# A nanobody against a YfiT family bacillithiol transferase

## The starting interface

The starting design was a 121-residue nanobody seated on a mostly helical face of its target, a YfiT family bacillithiol transferase from Flavobacteriaceae. Every structure and every verdict on binding here came from prediction, not measurement.

Target sequence: MLKILITKLDTPYRPEGWPIRQVVHHISDSHYNSYTRFKWAMTEDNPVIKVYNENAWSQQHDYNAPIENSLLHIKVIHAKLVHFVKGLTFEDLKRTFIHPDGNETVALNENSGIYAWHSNHHFAHIERLLKKNEW

Starting design: QVQLVETGGGSVQAGDSLTLSCAASERISDFNVIGWYRQVPGKEREPVAALVIFMDIANYADSVEGRFTISRDNAKNTMYLRMSSLKPEDTAVYYCAALLSRRGRGLYEYWGQGTQVTVSS

Residues are numbered sequentially along each chain, not by an antibody scheme. Binder Val33, Tyr37, Ala97 and Leu99 gathered around target Phe90. In CDR2, the nanobody's second binding loop, Met55 and Ile57 covered a largely hydrophobic patch that included target Leu81, Val82, Val85 and Tyr115. CDR3 supplied polar contacts: its Ser101 hydrogen-bonded to target Asn109, the backbone of its Arg103 bonded to target Glu110, and its Glu109 formed a salt bridge with target Lys94.

## CDR2 and CDR3 beside target Lys86 and Lys94

Trial 1 tested I57L+G104D. For this variant, predicted affinity fell far below that of the starting design. Binder Ile57 had rested against target Val82, Val85 and Lys86, while Gly104 in CDR3 had no lasting contact. The variant could not be placed on the target with confidence, so its new contacts were unknown. Leucine branches differently from isoleucine and may have fitted the patch poorly, or aspartate may have restricted a turn that needed glycine.

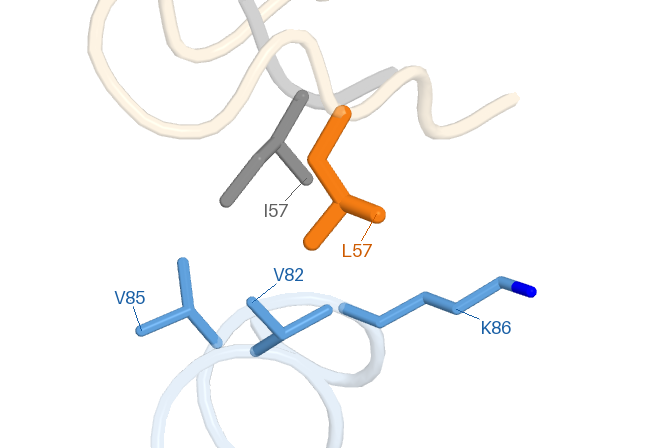
I57L beside target Val82, Val85 and Lys86, with the old side chain in gray, the new one in orange and target residues in blue. In every panel, a dashed line is a polar contact in that particular model; the description keeps to bonds found in a majority of the models.

Trial 2 tested N59Y+R102V. Once these mutations were made, the binder was expected to grip far more loosely than the starting design, which remained the current lead. Asn59 in CDR2 had leaned on target Lys86, and Arg102 in CDR3 had only grazed target Glu110. No dependable binding mode emerged. A bulky ring at the CDR2 edge or the loss of positive charge near a glutamate could have been responsible.

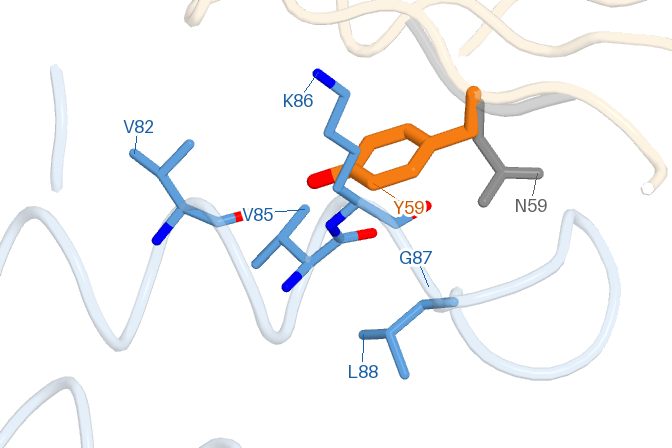
N59Y laid onto the earlier design's pose, with target Val82, Val85, Lys86, Gly87 and Leu88.

Trial 3 tested L107M in CDR3, and I called it a predicted winner for binding. Binder Met107 lay against target Lys94, as leucine had. Binder Glu109 gained contact with target Phe90, while binder Ser101 lost its backbone hydrogen bond to target Asn109. The flexible, unbranched methionine may have settled more easily along the lysine's hydrocarbon stem, though the contacts did not clearly explain the gain. This variant became the current lead.

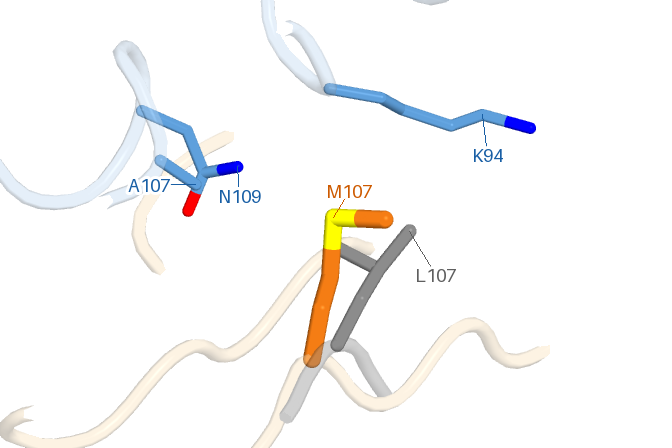
L107M with target Lys94, Ala107 and Asn109.

## The loops facing target Asn109 and Glu110

Trial 4 tested L99V+R102I, both in CDR3. By the prediction, the pair left the binder holding far less tightly than the current lead. Binder Leu99 had spanned target Phe90, Lys94 and Asn109, whereas binder Arg102 had only brushed target Glu110. The variant found no convincing position. Shortening a central hydrophobic side chain was a plausible cause, but the arginine's charge was removed at the same time.

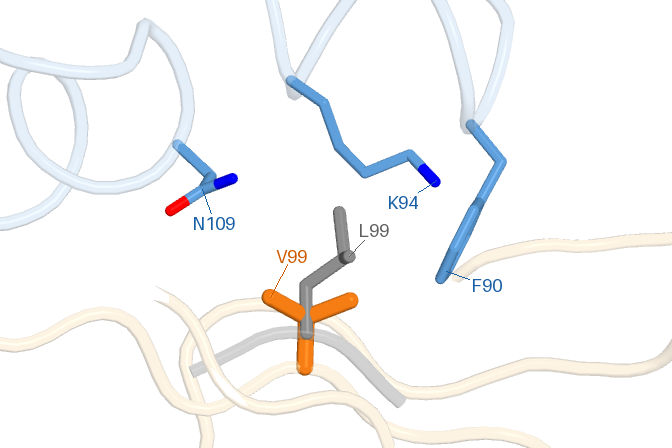
L99V with target Phe90, Lys94 and Asn109.

Trial 5 introduced R103N into the current lead and produced a large loss in predicted binding. Arg103 in CDR3 had hydrogen-bonded to target Glu110 through its backbone, and the variant's placement was uncertain. Asparagine could in principle make the same backbone bond, so that contact alone did not explain the loss. Arginine may have supported the loop's shape or complemented the negative charge of target Glu104 and Glu110.

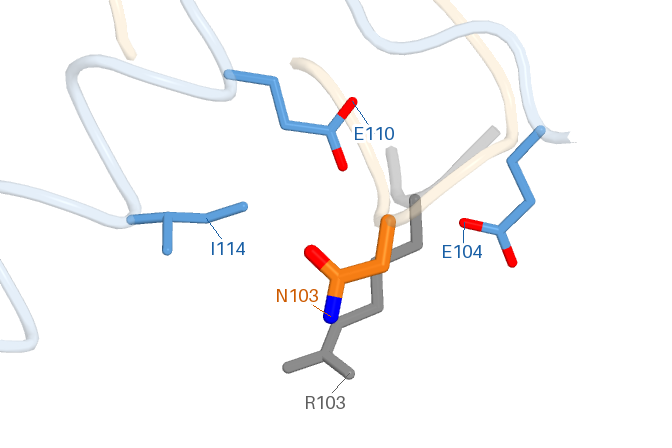
R103N with target Glu104, Glu110 and Ile114.

Trial 6 tested N32S in CDR1, after which modelled affinity stood about level with that of the current lead. Serine kept the contact with target Asn109 and added a hydrogen bond to it. Binder Phe54 picked up target Ser112, while binder Val33 lost touch with target Asn109. These exchanges apparently balanced out, suggesting that either small polar residue suited the position. The mutation was not kept.

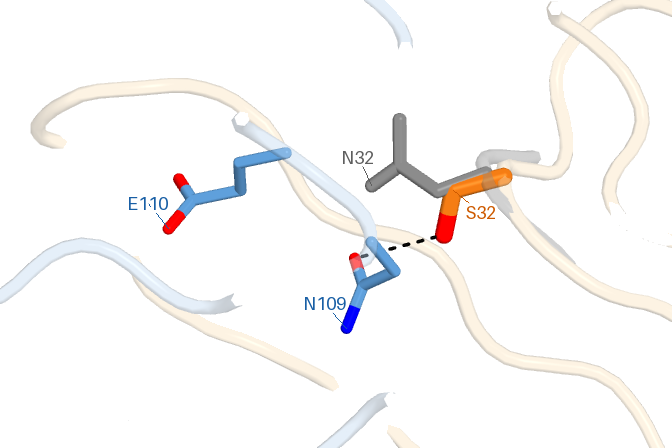
N32S with target Asn109 and Glu110.

Trial 7 combined S101Y+R103N in CDR3, and predicted affinity fell steeply relative to the current lead. Binder Ser101 had hydrogen-bonded to target Asn109, and the backbone of binder Arg103 to target Glu110. The resulting complex was too uncertain to read. Because R103N had already caused a large loss alone, this trial said little about whether tyrosine could be accommodated.

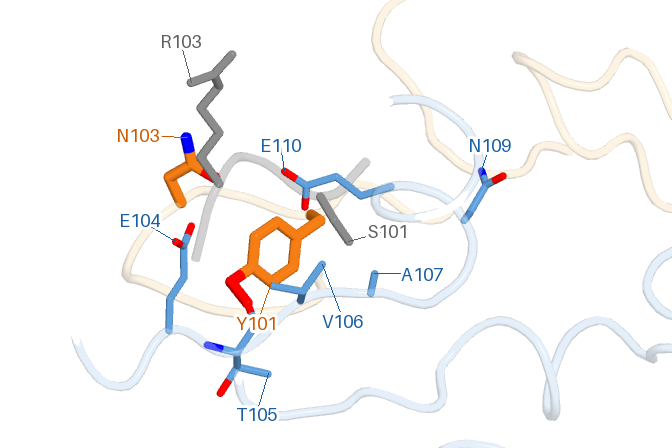
S101Y+R103N with target Glu104, Thr105, Val106, Ala107, Asn109 and Glu110.

## CDR2 and the hydrophobic patch

Trial 8 tested A58L in CDR2. With it in place, the binder was predicted to hold the target far more loosely than the current lead did. Binder Ala58 had made only glancing contact with target Lys86, and the leucine variant had no reliable docked position. So faint a contact did not account for the result. The larger side chain may have disturbed the nanobody's own packing around CDR2.

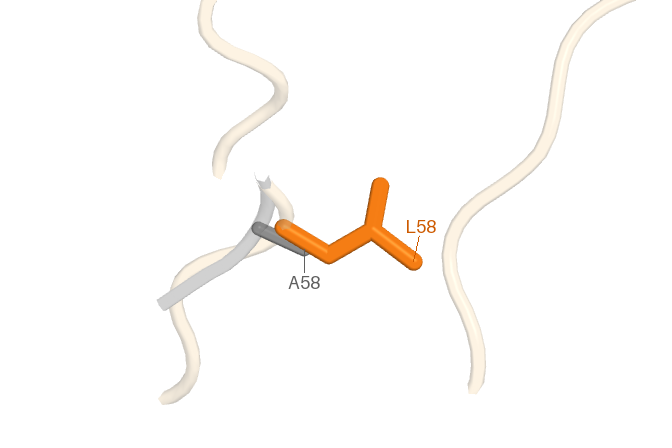
A58L, with no target residue close enough to be drawn.

Trial 9 tested M55V+A98W, which I counted a predicted loser by a wide margin. Binder Met55 had reached target Leu81, Val85, Ser112 and Tyr115, but valine retained only Tyr115. In CDR3, Ala98 had skimmed target Phe90, and tryptophan made no consistent contact in its place. Valine seemed too short to cover the patch, although the bulky tryptophan could also have distorted the binder.

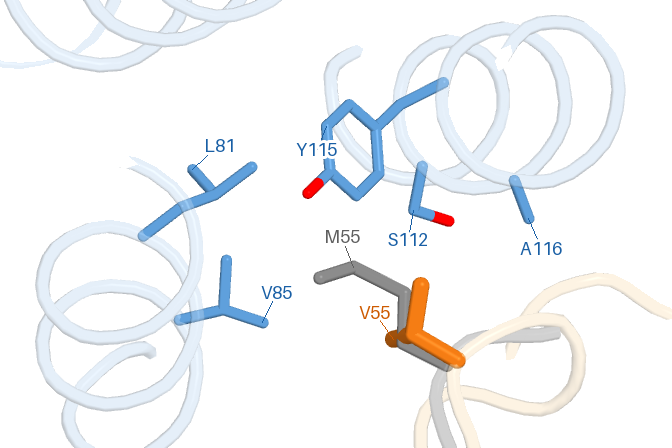
M55V with target Leu81, Val85, Ser112, Tyr115 and Ala116.

## The base of CDR3 and target Phe90

Trial 10 tested E109N, which by prediction left the binder attached far less tightly than the current lead. Binder Glu109 had touched target Phe90 and Lys94 and formed a salt bridge with the lysine, while also sitting near the like charge of target Glu91. The variant gave no trustworthy arrangement. Neutral asparagine is shorter and cannot form a salt bridge, so I inferred that the bridge and packing were worth more than any relief from repulsion.

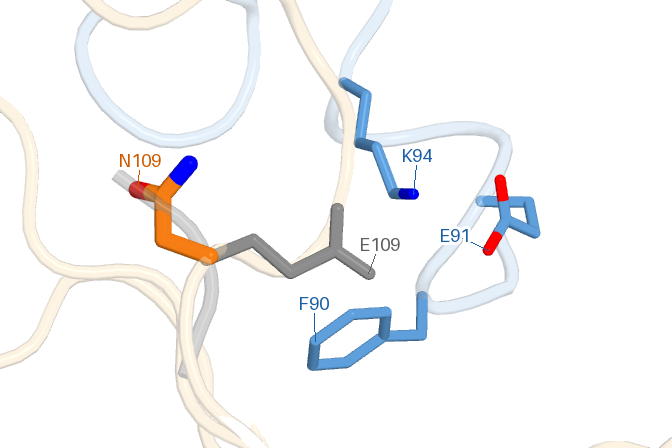
E109N laid onto the earlier design's pose, with target Phe90, Glu91 and Lys94.

Trial 11 brought A97V into the current lead and produced a gain in computed binding. This residue at the base of CDR3 touched target Phe90 both before and after, with no contact changes elsewhere. Valine's extra methyl groups probably filled spare room beside the aromatic ring, making an existing hydrophobic contact snugger. The current lead now carried A97V+L107M.

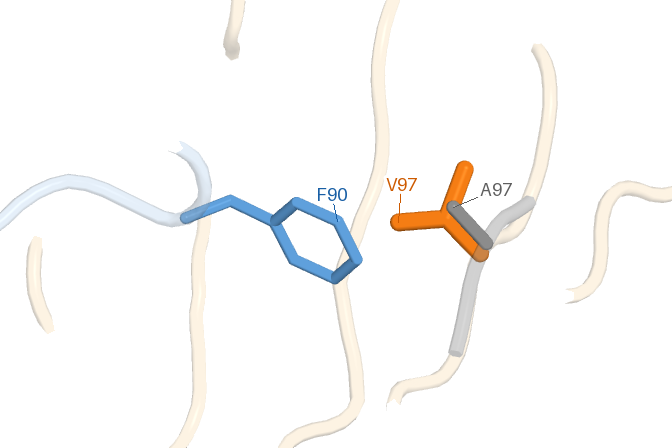
A97V with target Phe90.

## The CDR2 and CDR3 flanks

Trial 12 tested F54Q in CDR2, and predicted affinity afterward stood roughly level with that of the current lead. Glutamine lay against target Gly113, just as phenylalanine had. A glycine leaves a shallow spot on a helix, and covering this one apparently did not require an aromatic ring. The binder kept Phe54.

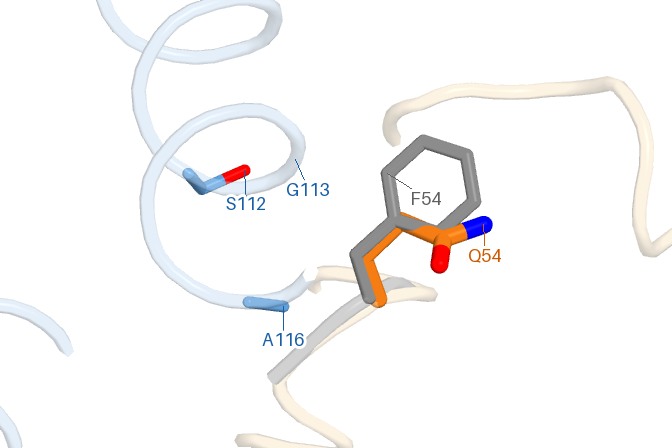
F54Q with target Ser112, Gly113 and Ala116.

Trial 13 tested N59T+M107Y, for which predicted affinity rose above that of the current lead. Binder Asn59 had by then been hydrogen-bonding to the backbone of target Lys86 and touching target Leu88. Threonine reversed those roles, resting on Lys86 and bonding to the backbone of Leu88. At binder position 107, methionine's contact with target Lys94 gave way to tyrosine's with target Ala107, Asn109 and Glu110.

The framework also engaged further: binder Tyr37 gained hydrogen bonds to target Lys94 and the backbone of target Glu91, and binder Pro47 met target Thr89. In exchange, binder Asn32 lost its bond to the backbone of target Asn109, and binder Ser101 lost its bond to that residue and its contact with target Glu110. The nanobody seemed to have reseated a little, and neither mutation could be credited alone. Both were kept, making N59T+A97V+L107Y the current lead.

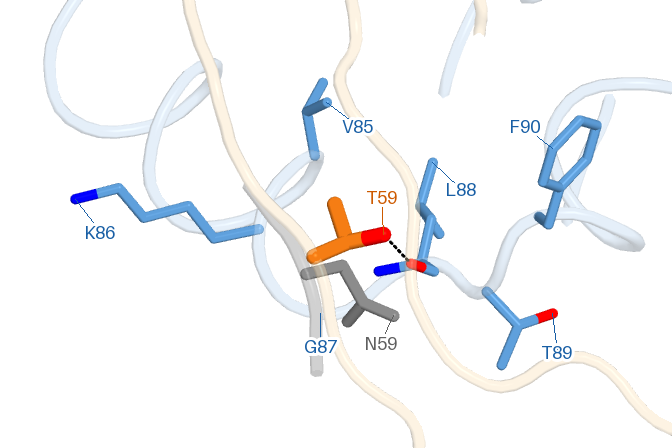
N59T with target Val85, Lys86, Gly87, Leu88, Thr89 and Phe90.

## The pocket around target Phe90

Trial 14 tested L99V alone. Once it was made, the binder was expected to grip more loosely than the current lead. Valine still touched target Phe90 and Lys94 but no longer reached target Asn109. Binder Asn32 also lost its packing against Asn109, and binder Met55 traded target Ser112 and Tyr115 for Val82. New contacts from binder Phe54 to target Asn109 and from binder Ser101 to the backbone of target Ala107 apparently did not make up for the shorter side chain. The mutation was dropped.

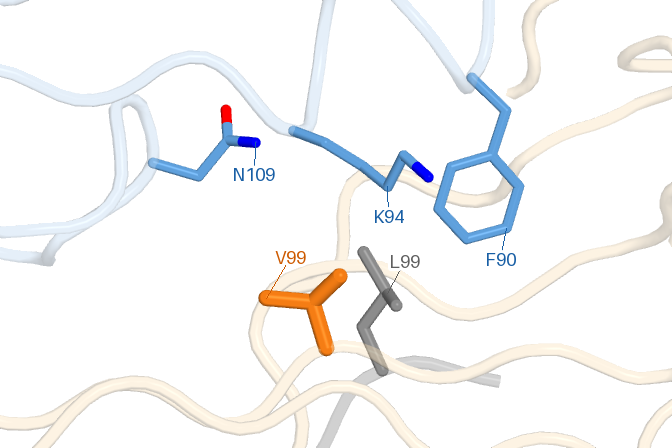
L99V beside target Phe90, Lys94 and Asn109.

Trial 15 tested L99I, which I judged about neutral for predicted binding. Isoleucine preserved the contacts with target Phe90, Lys94 and Asn109. Binder Ser101 and Tyr107 gained hydrogen bonds to target Glu110 and Asn109, respectively. Meanwhile binder Tyr37 lost its bond to target Lys94, and binder Val33 and Pro47 slipped off target Leu93 and Phe90, respectively. Taken with the valine result, this suggested that size and reach mattered more here than branching. The current lead kept Leu99.

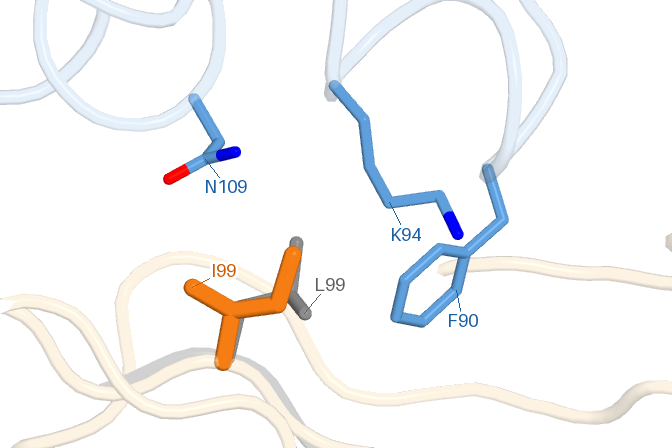
L99I with target Phe90, Lys94 and Asn109.

Trial 16 tested G35I in CDR1, which was predicted to leave the binder far less tightly bound. Binder Gly35 had sat just within reach of target Phe90, and the isoleucine variant could not be confidently positioned. Having no side chain, glycine probably left room for the ring, and isoleucine would have crowded that space. The current lead was unchanged.

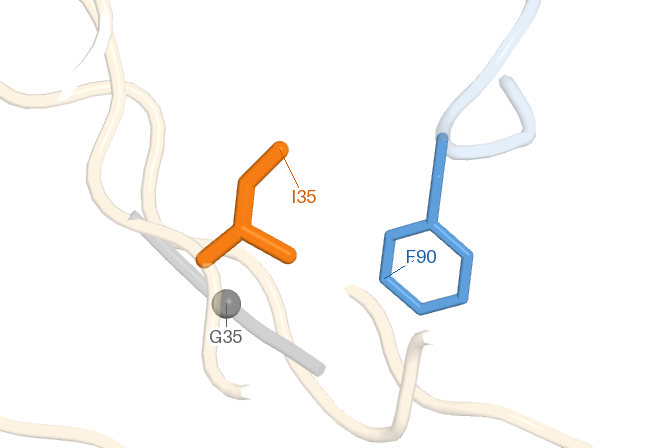
G35I with target Phe90.

## The rim near target Leu88 and Glu110

Trial 17 introduced T59L into the current lead and produced essentially no net change in modelled binding. Leucine gave up threonine's hydrogen bond to the backbone of target Leu88 but spread across target Val85, Lys86, Leu88, Thr89 and Leu93. Binder Val52 lost its own contact with target Leu93. Broader nonpolar packing seemed to offset these losses without exceeding them, and the binder kept Thr59.

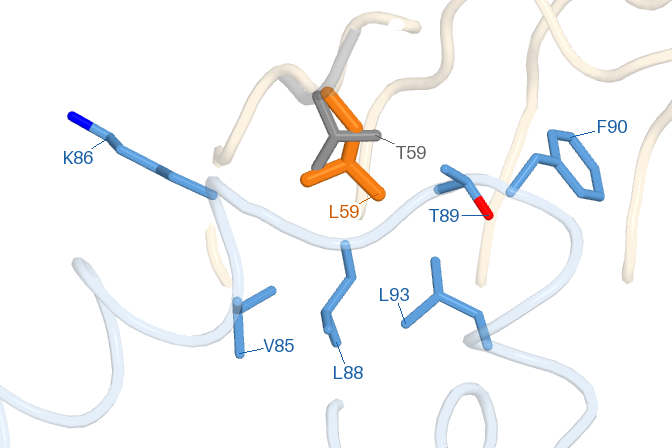
T59L with target Val85, Lys86, Leu88, Thr89, Phe90 and Leu93.

Trial 18 tested Y107F, after which predicted affinity stood below that of the current lead. Without its hydroxyl, the ring kept target Ala107 but left target Asn109 and Glu110 for Lys94. Binder Gly106 lost its backbone hydrogen bond to target Glu110, while binder Gly104 and Arg105 formed backbone-to-backbone bonds with target Thr105. The hydroxyl may have helped hold the ring against that polar surface, although tyrosine had shown no hydrogen bond to the target in the current lead. The mutation was not kept.

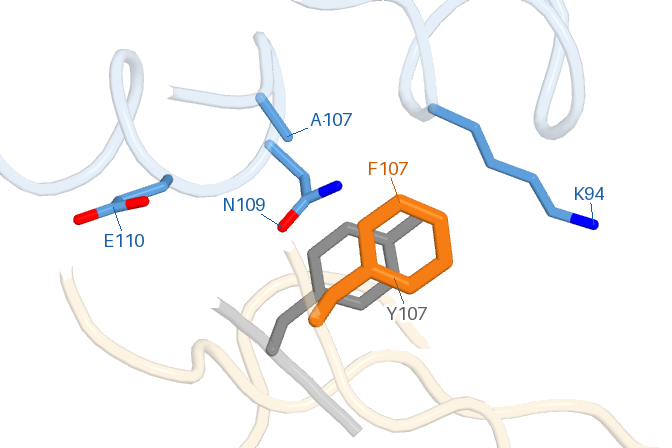
Y107F with target Lys94, Ala107, Asn109 and Glu110.

## The whole interface

The best design was the one from trial 13, carrying N59T+A97V+L107Y. Its predicted binding was far better than that of the starting design, and its interface was modelled with confidence.

Final design: QVQLVETGGGSVQAGDSLTLSCAASERISDFNVIGWYRQVPGKEREPVAALVIFMDIATYADSVEGRFTISRDNAKNTMYLRMSSLKPEDTAVYYCVALLSRRGRGYYEYWGQGTQVTVSS

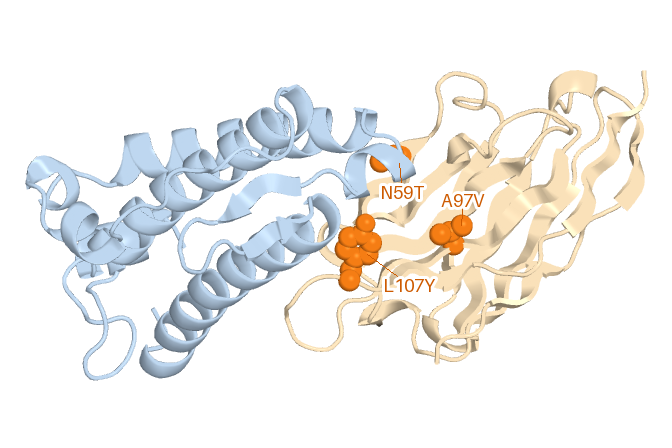
The final complex, with the target in pale blue, the binder in pale orange and the side chains that differ from the start as orange spheres.

The predictions favored a close-fitting hydrophobic pocket for target Phe90. On the binder, that meant valine over alanine at 97, leucine or isoleucine at 99, and glycine leaving room at 35, with Val33 and Tyr37 alongside. Binder Met55 and Ile57 covered the neighboring patch around target Val85 and seemed worth preserving, though each was changed only as part of a pair.

Around that core, the predictions favored binder Glu109 opposite target Lys94, binder Arg103 near the target's acidic residues, and tyrosine over phenylalanine at binder position 107. There was more freedom at binder positions 32 (asparagine or serine), 54 (phenylalanine or glutamine) and 59 (threonine or leucine). The binder changes they argued against were adding bulk at 35 or 58, shortening 99 to valine, and replacing the charged residue at 103 or 109 with asparagine.